The target is the tubulin-folding cofactor B-like protein of Amphibalanus amphitrite, possibly a single domain of it.

Target sequence: LAVLINQRPTDRLPRHSVSDTLRAYLERTKQGKYDQAEMARLAAEKERRHKEEEQRAAGISVGDRCQVARPAQLPARGTVRFCGPTEFSAGIWVGVQCDEPVGKNNGSVGGKQYFECADKYGLMVRPAAVTVGHFPEQDLLDDDEM

Starting minibinder: MEEEKLSEEQIEELLELVIEAVEELAEINPSFSKEEEEEVKNKIKEKAGEENPEKRADSILKAFIEVMRKLLDPAERFEAIEKLIDKADKKEES

All structures and binding effects described here come from computation, not from measurement.

Trial 1. What happens when the binder takes the changes L61M and A88L? L61, in its third helix, rests against target L22 and Y25, and A88, in its fourth, against target S19.

Result: The modelled interface is essentially unchanged, and the starting design remains the current lead. M61 keeps the same partners, while L88 also reaches target V18. Both sites seem to tolerate these hydrophobic replacements without profiting from them.

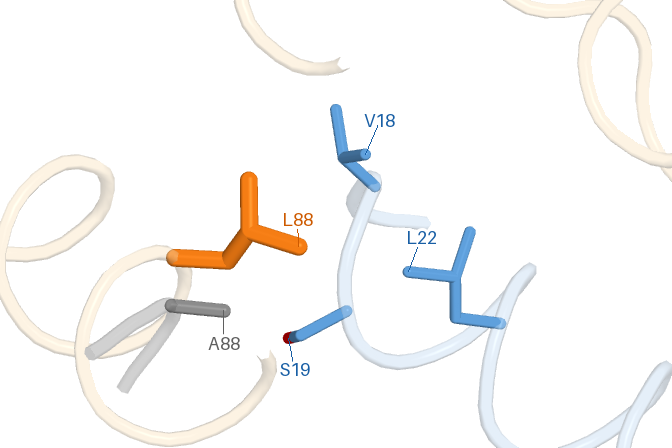
A88L near target V18, S19 and L22, with the old side chain in gray, the new one in orange and target residues in blue. Throughout, dashed lines are the polar contacts of just the one model drawn; the discussion ignores those that don't recur across predictions.

Trial 2. How does the binder fare with L17Y, A57L and E76I? The original residues, in helices 1, 3 and 4, only graze target V18, T21 and R49, respectively.

Result: The changes are expected to reduce affinity, and no reliable binding pose emerges. The faint original contacts do not explain this, though larger side chains at 17 and 57 might disturb the binder's own packing.

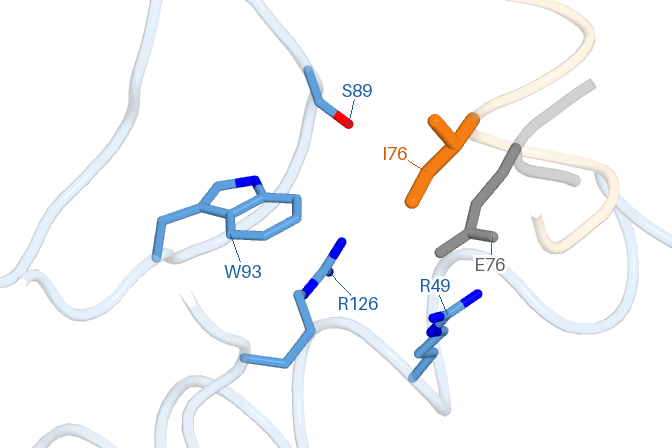
E76I with target R49, S89, W93 and R126.

Trial 3. What do L14E and K83E do? L14 in helix 1 lies against target V18, while K83 in helix 4 just brushes target E87 and F88.

Result: The modelled interface deteriorates sharply, leaving no dependable pose. Plausibly, a carboxylate is a poor substitute for leucine beside a valine, and E83 may also be repelled by target E87.

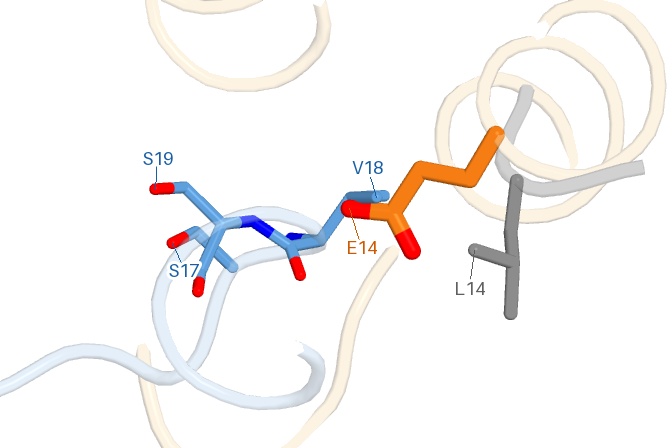
L14E, overlaid on the earlier design's pose, with target S17, V18 and S19.

Trial 4. And if K83Y is paired with E92D? K83 has only its slight contact with target E87 and F88. E92, near the end of helix 4, hydrogen-bonds to target S17 and leans on S17 and S19.

Result: Predicted affinity falls, and the binder cannot be placed with confidence. This pair alone cannot show which change is responsible.

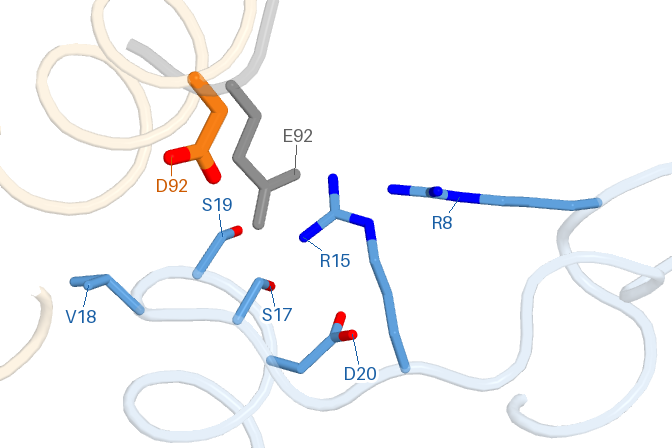
E92D, overlaid on the earlier design's pose, with target R15, S17, S19 and their neighbours.

Trial 5. What if E92D comes with E50K instead? E50, in helix 2, has no lasting contact with the target, and E92 bonds to target S17 as before.

Result: The modelled interface improves, and this design becomes the current lead, carrying both changes forward. D92 keeps the bond to target S17 and adds one to the backbone of S19, so the shorter acid may fit the start of that target helix better. K50 makes no steady contact, though an indirect contribution is possible. Suspicion for trial 4 now falls on K83Y.

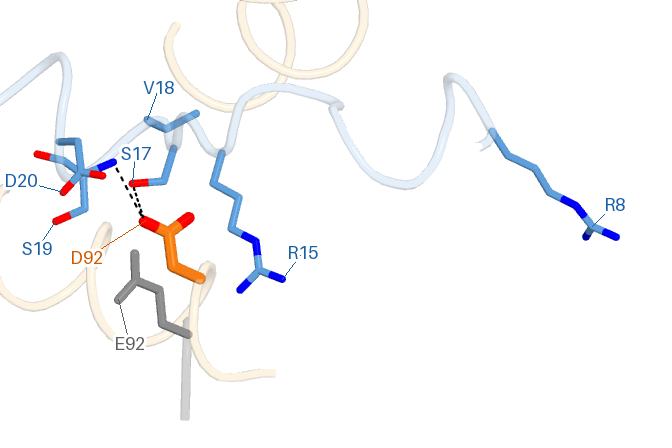
E92D with target R15, S17, S19 and their neighbours.

Trial 6. How do D73T, E79L and K83L affect the current lead? Loop residue D73 forms a salt bridge with target R49. In helix 4, E79 hydrogen-bonds to target S89 and the backbone of A90, and K83 to the backbone of target F88.

Result: A large drop in affinity is predicted, with no trustworthy pose. Leucine side chains cannot make hydrogen bonds and threonine cannot make a salt bridge, so the combined loss of polar contacts is a likely cause.

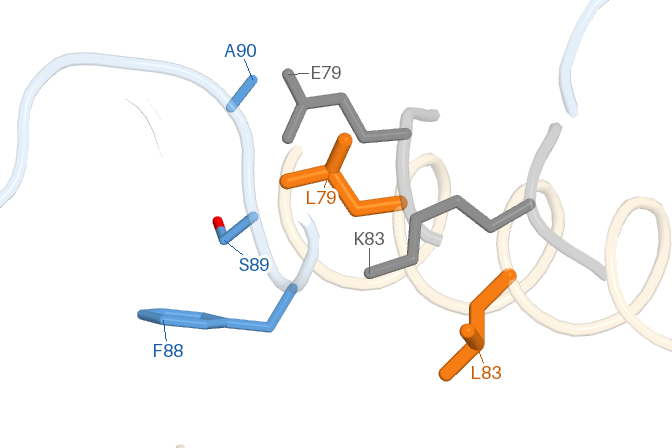
E79L and K83L with target F88, S89 and A90.

Trial 7. What follows from E27D and D89T? E27 in helix 1 lies on target V109 and hydrogen-bonds to the backbone of G110. D89 in helix 4 bonds to target S19 and pairs with the charge of R23.

Result: The modelled interface deteriorates. D27 only skims the target loop around V109, probably for lack of reach. T89 hydrogen-bonds to target R23 but gives up the salt bridge and the bond to S19.

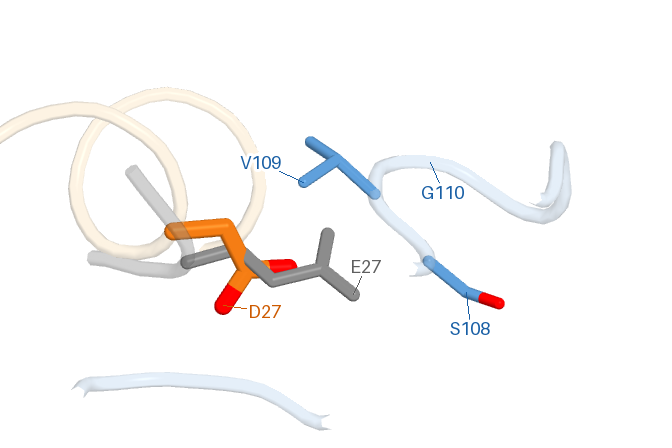
E27D with target S108, V109 and G110.

Trial 8. Where do P30Y and I85H take the design? P30, in the loop after helix 1, has a backbone hydrogen bond to target Q73, and I85 in helix 4 sits against target L22 and L26.

Result: This pair is expected to reduce affinity, despite new contacts. Y30 lies against target R70, P71, L123 and V125, while H85 bonds to target S19 and R23 but leaves L26. Binder F78 also loses target L42. The additions may not repay the lost hydrophobic packing.

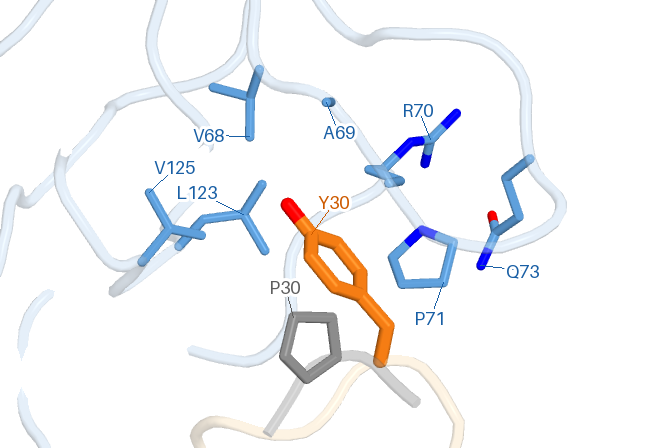
P30Y with target R70, P71, Q73, L123, V125 and their neighbours.

Trial 9. What comes of E76Y, K83E and A88V, all in helix 4? In the current lead, E76 forms a salt bridge with target R126, K83 bonds to the backbone of target F88, and A88 touches target S19.

Result: The modelled interface deteriorates severely, and no convincing pose is found. Tyrosine cannot keep the salt bridge, and glutamate cannot donate a bond to a backbone carbonyl as lysine can. Either loss could matter, and a role for V88 is not excluded.

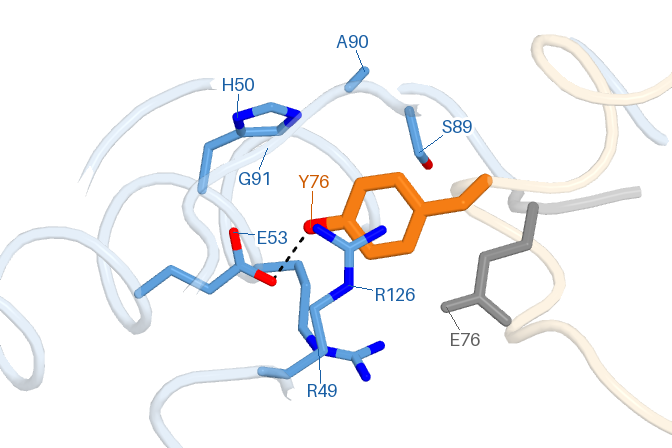
E76Y with target R49, S89, R126 and their neighbours.

Trial 10. How does the binder respond to A26T, R69Y and E82Q? A26 in helix 1 bonds through its backbone to target K104. R69 in helix 3 and E82 in helix 4 are in marginal contact with target Q31 and K33, respectively.

Result: Weaker binding is predicted. T26 keeps the backbone bond, Y69 packs and bonds with target Q31, and Q82 has no steady partner. Binder I28 loses target V109 and binder F78 loses target K33, so small shifts elsewhere may outweigh the tyrosine's gain.

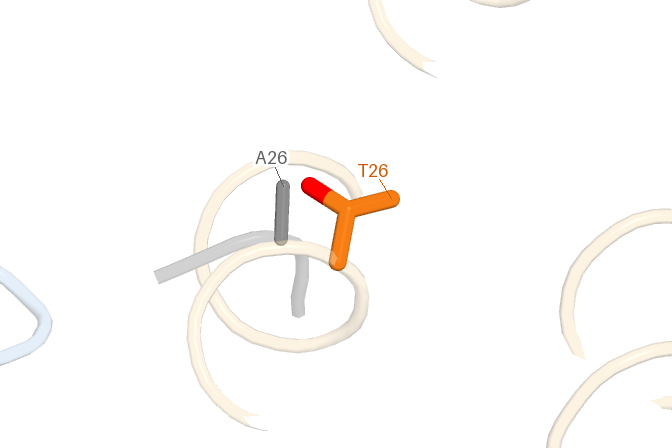
A26T, with no target residue close enough to be drawn.

Trial 11. What about E79D, L84H and A88L in helix 4? E79 bonds to target S89 and A90, L84 rests on target L22, and A88 on target S19.

Result: These changes are expected to reduce affinity greatly. D79 hardly reaches target A90, H84 loses target L22, and binder E27 lets go of target V109 and G110. L88 again touches target V18 and S19. Since it was tolerated in trial 1, the shortened acid and the polar histidine are likelier causes.

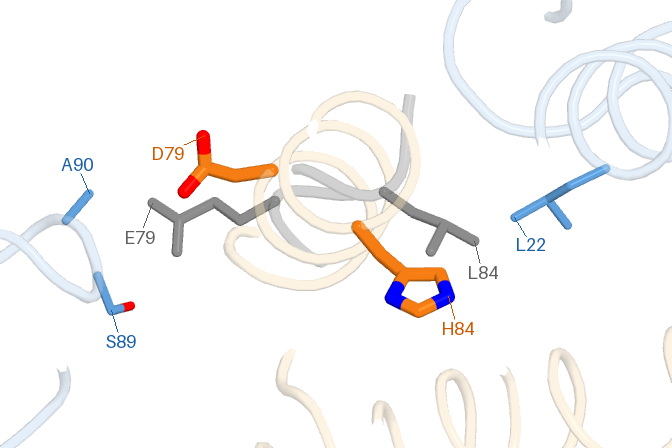
E79D and L84H with target L22, S89 and A90.

Trial 12. What is the effect of E4N, P30D and A75L? E4, in the opening loop, lies against target P14 and H16. P30 has its backbone bond to target Q73, and A75 in helix 4 scarcely meets target L42 and R49.

Result: The modelled interface improves greatly, and all three changes pass into the current lead. D30 forms a salt bridge with target R70 and hydrogen-bonds to Q73. L75 settles against target L42, E45, K46 and R49, whose long side chains offer nonpolar stems. N4 only grazes target T21, and binder E79 loses its hydrogen bonds. The new charge pair and fuller packing probably explain the gain, though neither is tested alone.

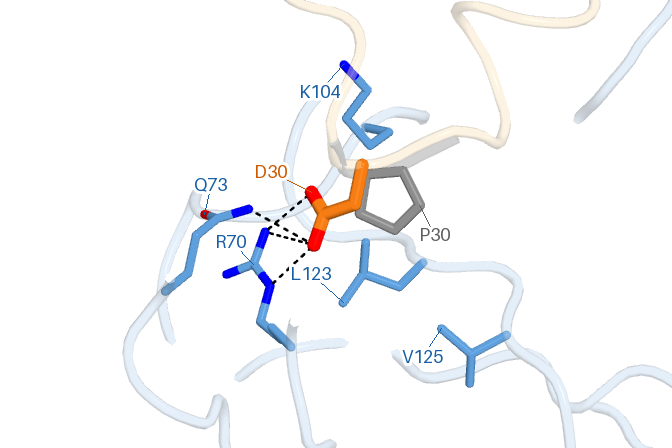
P30D with target R70, Q73, K104, L123 and V125.

Trial 13. How do I28T and I85E compare with this lead? I28 in helix 1 nestles against target F88 and V109, and I85 against target L22 and L26.

Result: Expected affinity declines. Both new residues keep those partners, and E85 adds a hydrogen bond to target Y34. The likely cost lies in burying polar groups against hydrophobic side chains.

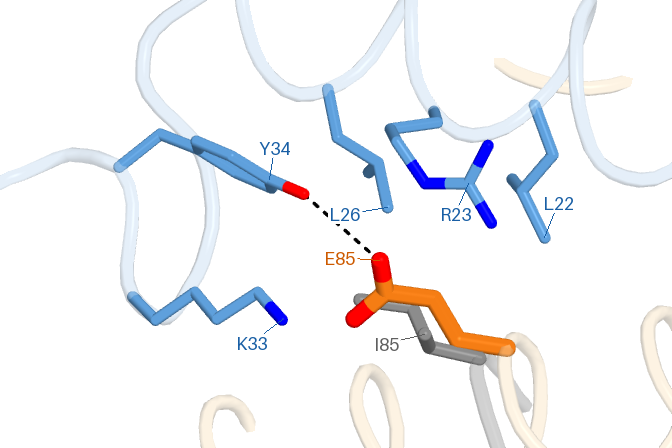
I85E with target L22, R23, L26, K33 and Y34.

Trial 14. What happens with Q10E and K83Y? Q10 in helix 1 bonds to the backbone of target H16 and touches V18, while K83 bonds to the backbone of target F88.

Result: The modelled interface deteriorates. E10 rests on target H16 without the bond, and Y83 only brushes target F88 and G110. Binder E27 also loses target N105 and V109. Both original side chains can donate hydrogen bonds to backbone oxygens, a role the replacements apparently do not fill.

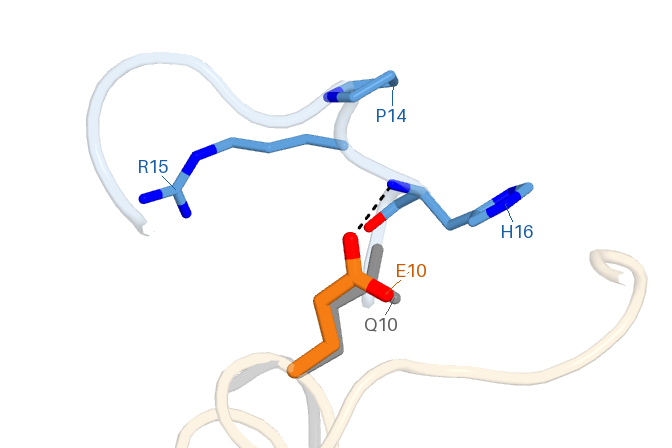
Q10E with target P14, R15 and H16, the old binder overlaid on the new pose.

Trial 15. Does the picture differ when Q10E comes with F32Y and D58E? Q10 engages target H16 and V18, and loop residue F32 bonds through its backbone to target K104. D58 in helix 3 lies on target Y25 and forms a salt bridge with R28.

Result: The combination is expected to reduce affinity. Y32 and E58 preserve their contacts, but E10 barely reaches target H16, S17 and V18. That again suggests the glutamine's amide matters, although Q10E is never tested alone.

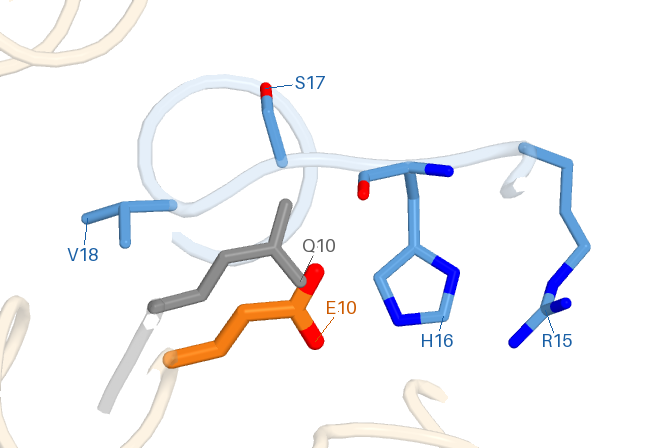
Q10E with target R15, H16, S17 and V18.

Trial 16. What do D73E, E79M and E82A bring? D73 pairs with target R49. E79 now only skims target K46, S89 and A90, as E82 does target K33.

Result: Predicted binding weakens drastically, and no credible pose remains. The longer E73 might misalign the salt bridge, and removing two acids might weaken attraction to nearby target lysines, but the contacts do not settle it.

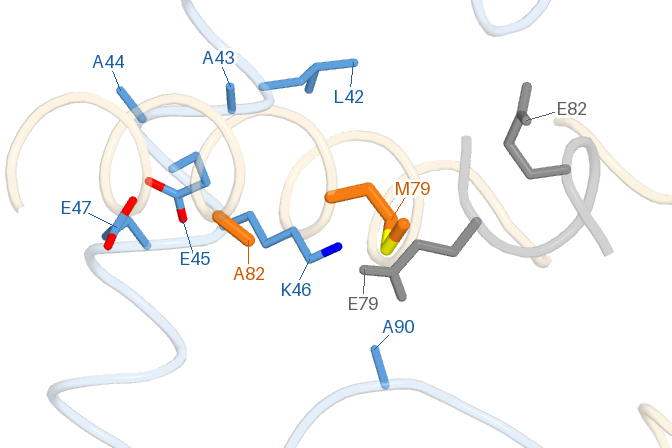
E79M and E82A, overlaid on the earlier design's pose, with target L42, K46, A90 and their neighbours.

Trial 17. How does I28T fare alongside E79N? I28 packs against target F88 and V109, and E79 sits loosely near target K46, S89 and A90.

Result: The modelled interface deteriorates. T28 retains both partners and N79 rests on target A90, so lost contacts are not the explanation. Threonine's smaller nonpolar surface or the missing charge at 79 could be.

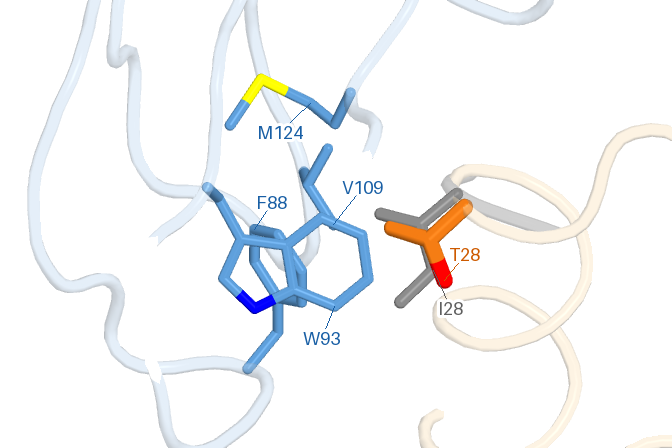
I28T with target F88, W93, V109 and M124.

Trial 18. What if the neighbouring changes E27D and I28T are combined? E27 touches target V109, bonds to the backbone of G110, and uses its own backbone to bond to target N105. I28 lies on target F88 and V109.

Result: Affinity is expected to fall. D27 keeps target N105 and V109 but loses G110, consistent with being too short. T28 holds its partners and adds target W93, yet its hydroxyl probably suits this hydrophobic patch poorly.

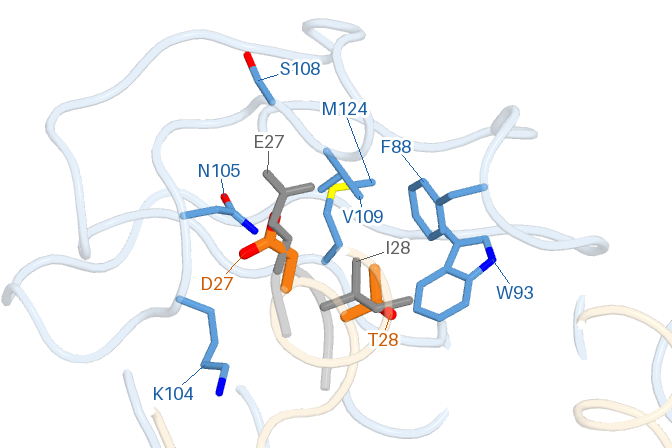
E27D and I28T with target F88, W93, N105, V109 and their neighbours.

The best design overall is that of trial 12, with E4N, P30D, E50K, A75L and E92D. Its interface is confidently modelled, and it is predicted to bind far better than the start.

Final sequence: MEENKLSEEQIEELLELVIEAVEELAEINDSFSKEEEEEVKNKIKEKAGKENPEKRADSILKAFIEVMRKLLDPLERFEAIEKLIDKADKKDES

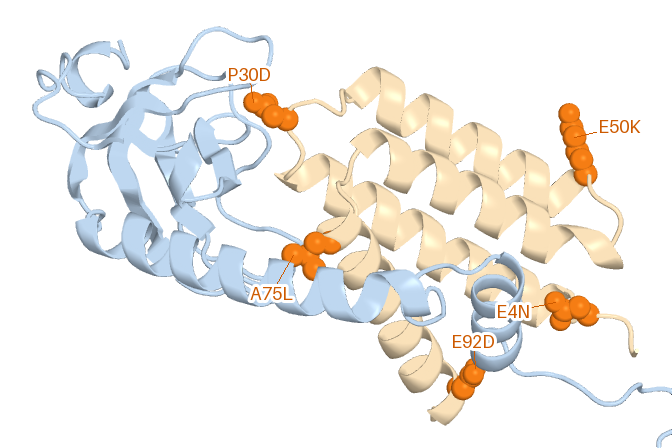
The final complex, with the target in pale blue, the binder in pale orange and side chains that differ from the start as orange spheres.

Because every trial combines changes, the preferences at single positions are inferences. The predictions favor a hydrophobic face along the target helix bearing V18, L22, Y25 and L26, supplied by binder L14, L61, I81, L84 and I85. They also favor binder L75 and F78 around target L42, and isoleucine at 28 against target F88 and V109.

Around this packing, they favor acids opposite the target's arginines: binder D30 with R70, D58 with R28, D73 with R49 and D89 with R23. Length appears to matter, with glutamate preferred at binder position 27 to reach target G110, and aspartate at 92 beside target S17 and S19. Binder Q10 and K83 seem best kept as hydrogen-bond donors to the target backbone.

The predictions disfavor polar or charged replacements at binder positions 14, 28, 84 and 85, and every design that alters D73, E76, E79 or K83 fares worse. Extra contacts alone are a poor guide: the favored designs match nonpolar surface with nonpolar surface and give polar groups a partner within reach.